# Editing a minibinder against a Nocardia recombinase domain

The surface covered by the binder ran from an exposed strand edge to the end of a helix, where aromatic side chains lay among arginines. It belonged to a Nocardia resolvase/invertase-type recombinase catalytic domain-containing protein. Every structure and outcome here was computed, and none was measured at the bench.

Target: MRQRPTAIGYLRRDVSGVSWEWHEVRIRGMARRFGYDLADTVAAGSGADRSLPRLLELVRGMDVDAVITPSLVHLGGELPDDLLRLCEINTFEPEATYAARTPVRWEGYR

Starting binder: QSPLMKAELDKKGYEEYTFPGPESEKEFDKYVEEKSKGKSEEETNRIAQEKHREALREAKEEAERKAQ

Co-folded model of the target and the binder:
Amino acid sequence: MRQRPTAIGYLRRDVSGVSWEWHEVRIRGMARRFGYDLADTVAAGSGADRSLPRLLELVRGMDVDAVITPSLVHLGGELPDDLLRLCEINTFEPEATYAARTPVRWEGYR
Amino acid sequence: QSPLMKAELDKKGYEEYTFPGPESEKEFDKYVEEKSKGKSEEETNRIAQEKHREALREAKEEAERKAQ
């Protein structure tokens, strides 16, 4: 149930390399910094294609407000349209937040 | 980060919001720390979330001013 904004952490250990534990620490730090409730962190092995569908299922199933990941490289290096339609993406290498531009009148359309 | 990435974001209708630099990061952290002093963890999280959303709103408004 949604009582606070919720985030999920996501990283690929093969992309993080020797830094993967540090990346987990930084994910938790960013969630805390921005006031998200960090519900889970997915630390995927190799093969982003197998991990991204699972991430999308978690985001939909938990009504997640944000995904926190070290960089877009962890998400395949391209903008994940399916994910951005559902939530924002926060990175820290570089620090950035990516969000769907609200359709001009999304609050005005039903 | 790259100009090509930015162009893809604009074409697909997404916004990139960043801190404008280290001073802005420090100001964010200081604001939340000062406003949450002596408050519960729950209230601290709310204050941090509101500041984060304010930054996103400001970035969106600036992008709209630049767009026709």
């Amino acid at each position: 149930m949604r009582q606070r904004p919720t985030a999920i952490g996501y990283l690929r250990r093969d992309v993080s390399g020797v830094s993967w534990e540090w990346h987990e620490v930084r994910i938790r730090g960013m969630a805390r910094r921005f006031g998200y409730d960090l519900a889970d962190t997915v630390a995927a092995g190799s093969g982003a294609d197998r991990s991204l569908p699972r991430l999308l299922e978690l985001v939909r199933g938990m009504d997640v407000d944000a995904v926190i990941t070290p960089s877009l490289v962890h998400l395949g290096g391209e903008l994940p349209d399916d994910l951005l339609r559902l939530c924002e993406i926060n990175t820290f290498e570089p620090e950035a937040t990516y969000a769907a531009r609200t359709p001009v009148r999304w609050e005005g359309y039903r | 980060q790259s100009p090509l990435m930015k162009a893809e974001l604009d074409k697909k209708g997404y916004e990139e919001y960043t801190f404008p630099g280290p001073e802005s990061e420090k100001e964010f952290d200081k604001y939340v720390e000062e406003k949450s002093k002596g408050k519960s963890e729950e209230e601290t999280n709310r204050i941090a979330q509101e500041k984060h959303r304010e930054a996103l709103r400001e970035a969106k408004e600036e992008a709209e001013r630049k767009a026709q």

The 68-residue binder paired its second strand with the target's T97, A99 and R101, while its two helices closed around the target's R33, F34 and Y36. Each variant was made from the incumbent, the best design up to that point.

## 1. F19Y, H52Y, K60S

Binder F19 packed on the target's R33 and F34, H52 lay against F34 and Y36 and hydrogen-bonded to E88, and K60 grazed T102. When these edits were introduced, predicted binding was greatly weakened. No reliable pose emerged; the new hydroxyls may have been hard to accommodate around the target's F34.

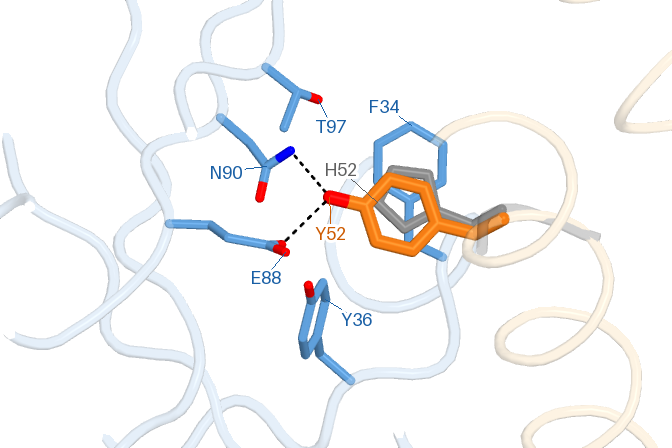
H52Y near target F34, Y36 and E88, with the old side chain gray, the new one orange and target residues blue. These views use one predicted model apiece and draw its polar contacts as dashes; the description keeps to bonds found in a majority of the models.

## 2. D10Y, N45E

Binder D10 formed a salt bridge with the target's R101, and N45 rested on its G35. With this pair, modelled binding got much worse. The binder could not be placed with confidence, leaving the cause unclear.

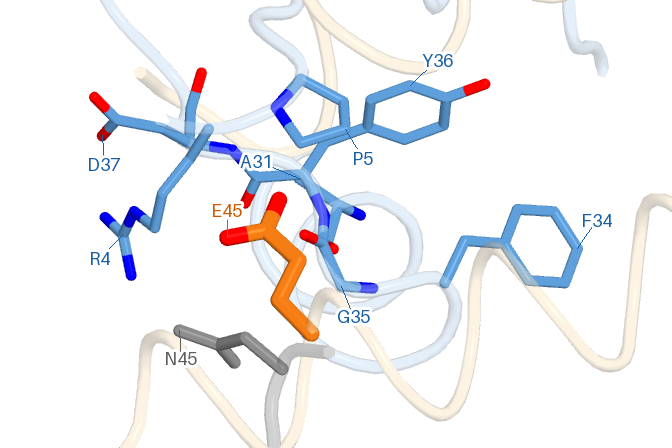
N45E, overlaid on the earlier design's pose, near target R4, G35 and D37.

## 3. E15Q, A48G

Binder E15 paired through its backbone with the target's A99 and salt-bridged to R101, while A48 packed on F34. This variant lost a great deal of predicted affinity. Its pose was uncertain, but glycine could have loosened the second helix.

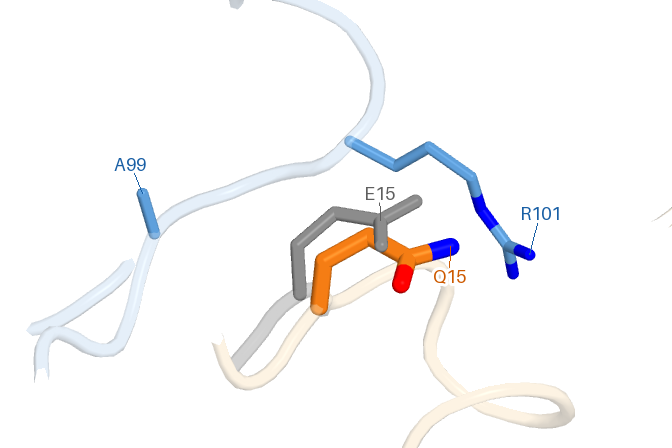
E15Q beside target A99 and R101.

## 4. K12A, E16S, A48V

Binder K12 salt-bridged to the target's D81, E16 lay on Y98, and A48 on F34. Together the edits pushed computed binding sharply downward, and no dependable arrangement remained. Trimming two contacting side chains or putting a β-branched residue into a helix could each have contributed.

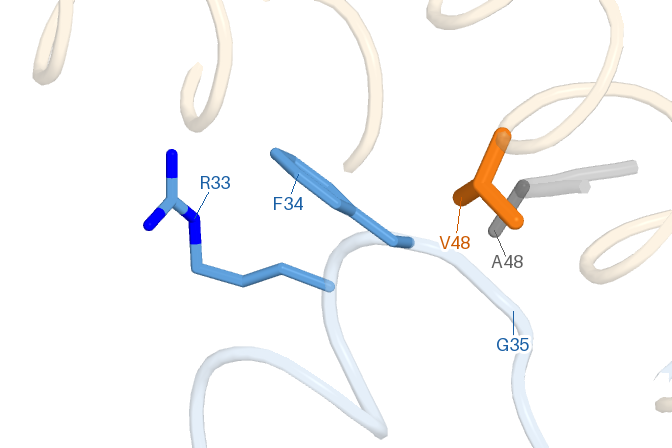
A48V beside target R33, F34 and G35.

## 5. Y17L, D29N

Binder Y17 made a backbone hydrogen bond with the target's T97, and D29 a salt bridge with R33. The expected affinity trailed the incumbent's, with no clear pose. Leucine can make the same backbone bond, so the missing ring or charge seemed the likelier cause.

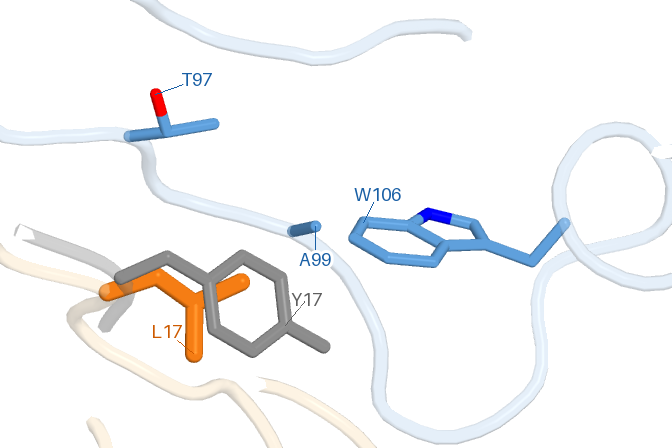
Y17L with target T97, A99 and W106.

## 6. E16I, E25K, Q49H

Binder E16 packed on the target's Y98, and E25 sat near the like-charged E95. Q49 touched the target's P5 and Y36 and bonded to the F34 backbone. The combination lowered predicted affinity and left the docking unresolved. Lysine may have traded repulsion from the target's E95 for repulsion from its R33.

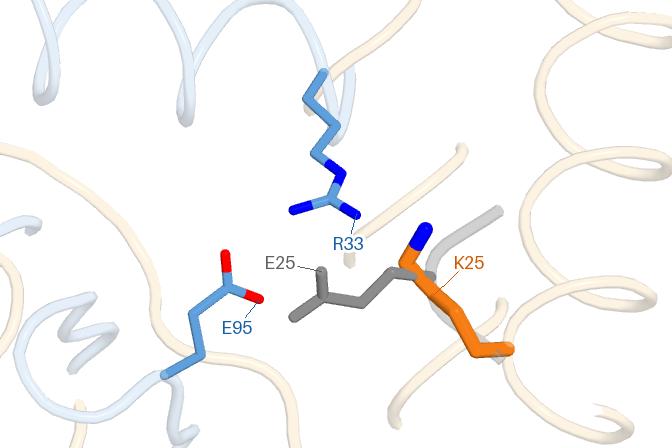
E25K, overlaid on the earlier design's pose, with target R33 and E95.

## 7. E15Q, R53E

Binder E15 engaged the target's A99 and R101, while R53 only brushed Y36 and E88. With both edits in place, modelled binding was weakened. No pose could be trusted, though a glutamate near the target's E88 would plausibly be repelled.

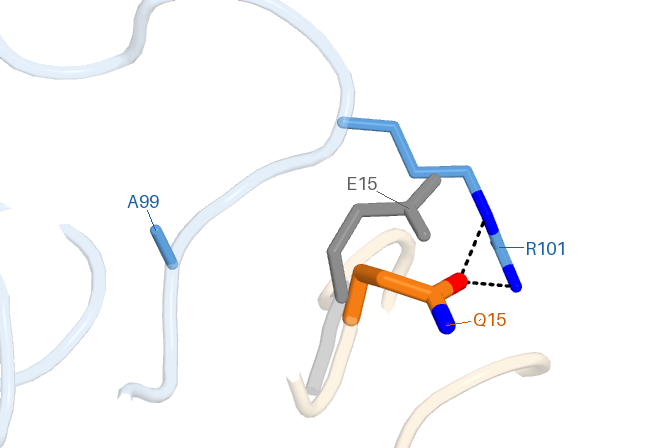
E15Q next to target A99 and R101.

## 8. K12M, F28Y

Binder K12 paired with the target's D81, and F28 packed on F34. Here, predicted binding got worse, and the placement was unreliable. Either removing the lysine's charge or bringing a hydroxyl to a nonpolar contact might have been responsible.

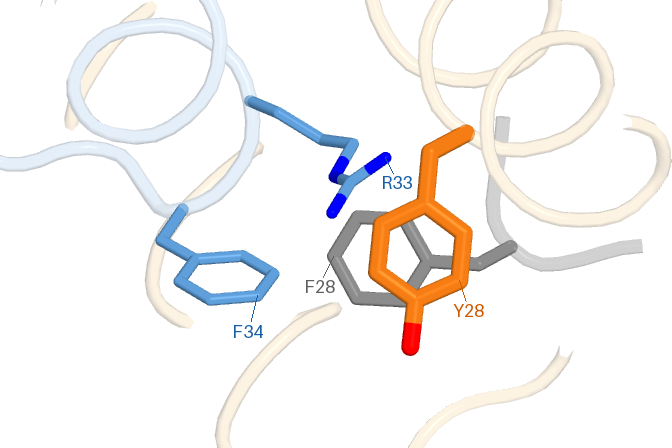
F28Y beside target R33 and F34.

## 9. Q49H, H52F

Binder Q49 lay on the target's P5 and Y36 and bonded to the F34 backbone. H52 packed on the target's F34 and Y36 and hydrogen-bonded to E88. The variant gained substantially in predicted affinity and became the incumbent.

H49 covered the target's P5, G35 and Y36 and still bonded to the F34 backbone. F52 kept the aromatic packing without the bond to E88, suggesting that this spot suited a nonpolar ring. Binder E25 and F28 now engaged the target's R33, and E16 reached A96, while A48 eased off F34. Q49H had also been in losing variant 6, which hinted at F52's importance without isolating it.

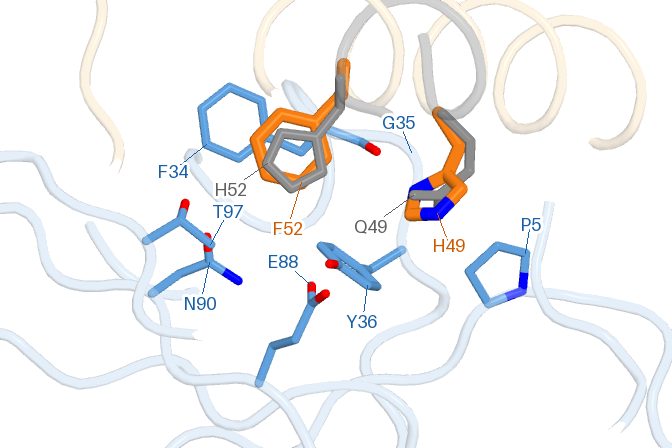
Q49H and H52F around target P5, F34, Y36 and E88.

## 10. E8W, E25L

Binder E8 scarcely reached the target's L79, while E25 salt-bridged to R33 and remained near E95. These edits moved computed binding downward. W8 packed on the target's L79 and D81, L25 lay on R33, and binder Q1 and F19 found contacts with P94 and E95. The gains apparently did not repay the lost salt bridge.

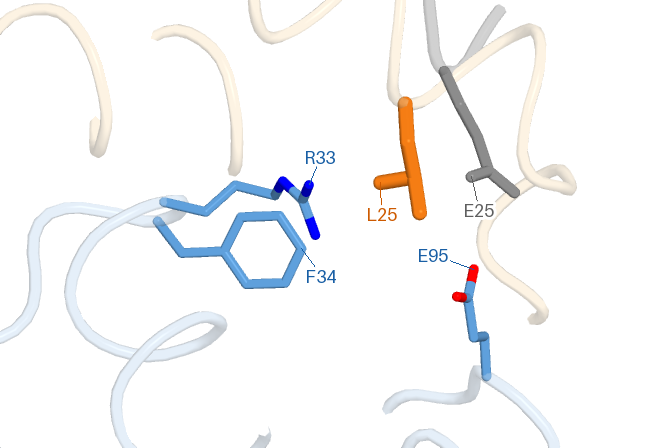
E25L with target R33, F34 and E95.

## 11. G13Y, E15Q, D29S

Binder G13 and E15 paired with the backbone of the target's R101 and A99, and E15 and D29 salt-bridged to R101 and R33, respectively. The expected affinity fell far below the incumbent's, without a credible pose. Tyrosine may not have tolerated the glycine's backbone geometry, though the charge losses confounded that reading.

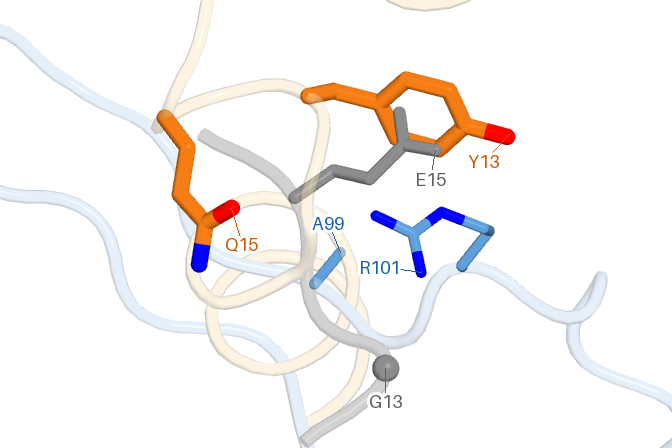
E15Q and G13Y, overlaid on the earlier design's pose, with target A99 and R101.

## 12. R53L, L56A

In the incumbent, binder R53 salt-bridged to the target's E88, and L56 packed on T97. This pair lowered predicted affinity steeply. The complex was poorly defined, perhaps because the second helix had given up both an ion pair and nonpolar bulk.

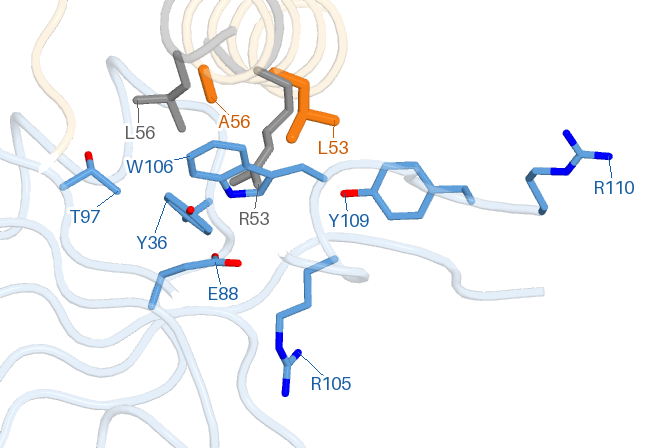
R53L and L56A near target Y36, E88, T97 and R110.

## 13. A48E, F52Y

Binder A48 skimmed the target's R32 to G35, and F52 packed on F34 and Y36. When these edits were introduced, modelled binding was severely weakened, leaving no firm placement. As in variant 1, a hydroxyl at binder position 52 may have been unwelcome, although burying glutamate could also have been costly.

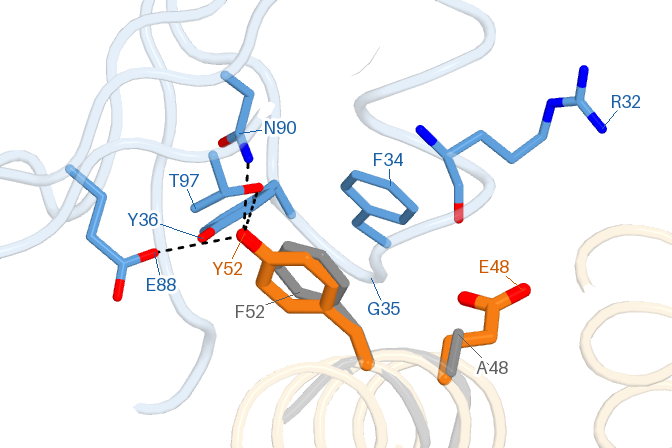
F52Y and A48E near target R32, F34, Y36 and E88.

## 14. Y14F, A48L

Binder Y14 packed on the target's L84, A99 and A100, and A48 lay just against R32 to G35. Predicted binding got worse. Both replacements kept those contacts, and binder K12 packed on the target's D81, but D29 lost the target's R33 and N45 left G35. The larger leucine may have nudged the helices away.

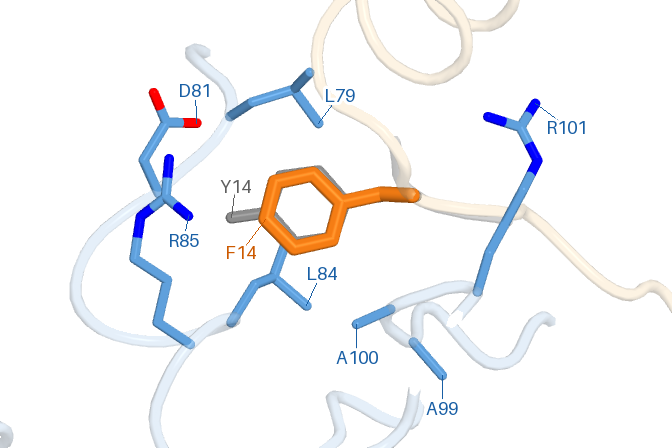
Y14F among target L79, D81, L84 and A99.

## 15. E15F, E42Q, A48Y

Binder E15 and E42 salt-bridged to the target's R101 and R4, respectively, and A48 grazed R32 to G35. The variant lost much of its computed affinity and had no convincing pose. Crowding at binder position 48 or losing the pairing with the target's R4 were plausible causes.

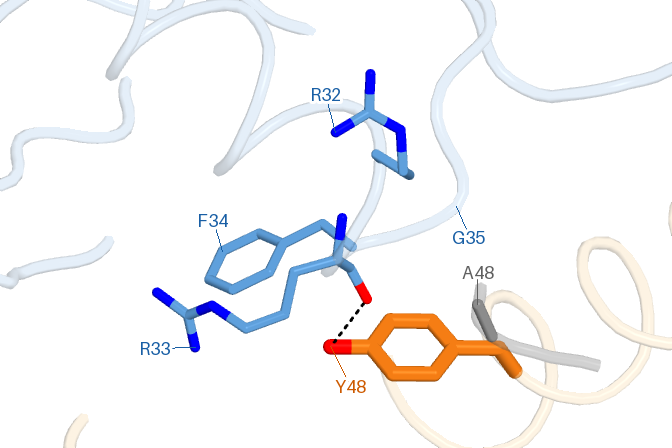
A48Y against target R32, R33, F34 and G35.

## 16. E25D, E42Q, A48M

Binder E25 paired with the target's R33 and E42 with R4, while A48 lightly touched R32 to G35. The edits drove predicted binding far downward. D25 kept its salt bridge and added a backbone hydrogen bond to the target's R33, and M48 gained nothing. Q42 lost steady contact, and binder F19 and N45 came off the target's F34 and G35, suggesting a loosened grip on that helix end.

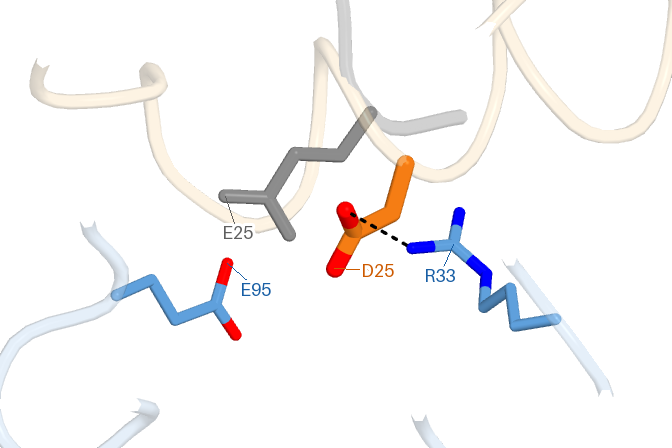
E25D with target R33 and E95.

## 17. E15Y, E16I, A55V

Binder E15 bonded to the target's A99 backbone and salt-bridged to R101. E16 packed on the target's A96 and Y98 and hydrogen-bonded to the latter, while A55 had no lasting contact. The expected affinity far exceeded the incumbent's, and all three edits were kept.

Y15 retained the backbone bond and packed on the target's R101, I16 lay on Y98, and V55 stayed out of contact. Binder K12 gained a salt bridge to the target's E78 and Y14 reached L79, while L9 left L79 and Y98 and D10 released R101. Tyrosine and isoleucine both favor strands, which may have steadied the pairing. No edit was isolated, however, and E16I had also appeared in losing variant 6.

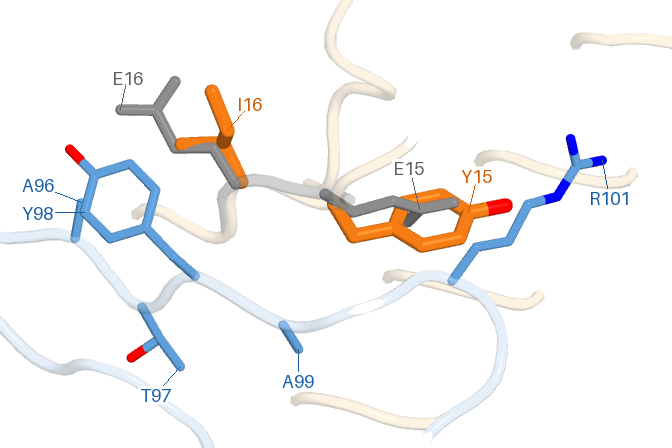
E15Y and E16I along target A96 to A99 and R101.

## The final design

Variant 17 was the best overall, with a confidently modelled interface and much stronger predicted binding than the start. It carried E15Y, E16I, Q49H, H52F and A55V.

Final binder: QSPLMKAELDKKGYYIYTFPGPESEKEFDKYVEEKSKGKSEEETNRIAHEKFREVLREAKEEAERKAQ

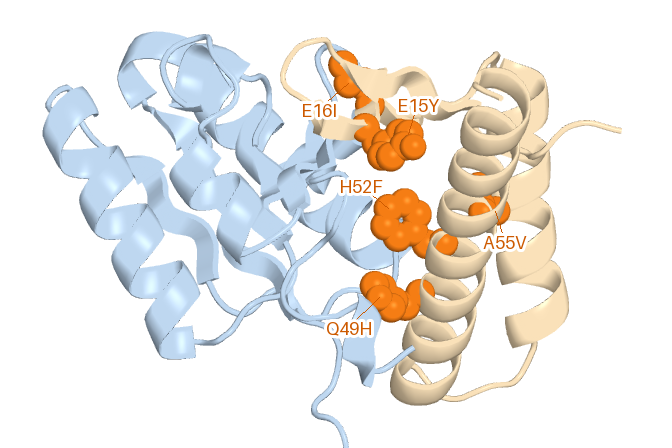
The final complex, with the target pale blue, the binder pale orange and side chains that differ from the start as orange spheres.

## What this target wants

The predictions favored a strand paired with the target's T97, A99 and R101 through binder Y17, Y15 and G13. Aromatic or nonpolar side chains suited it: Y14 on the target's L79 and L84, Y15 on R101, and I16 on Y98. Salt bridges to the target's R101 proved dispensable.

Around the target's F34 and Y36, the models favored phenylalanines at binder positions 19, 28 and 52, with H49 bonding to the F34 backbone. Complementary charges lined the rim: binder E25 and D29 to the target's R33, E42 to R4, R53 to E88, and K12 to E78.

The predictions argued against removing those charges, putting tyrosine in place of those phenylalanines, or replacing binder A48. Because every variant combined edits, these remained patterns across the run and not verdicts on single residues.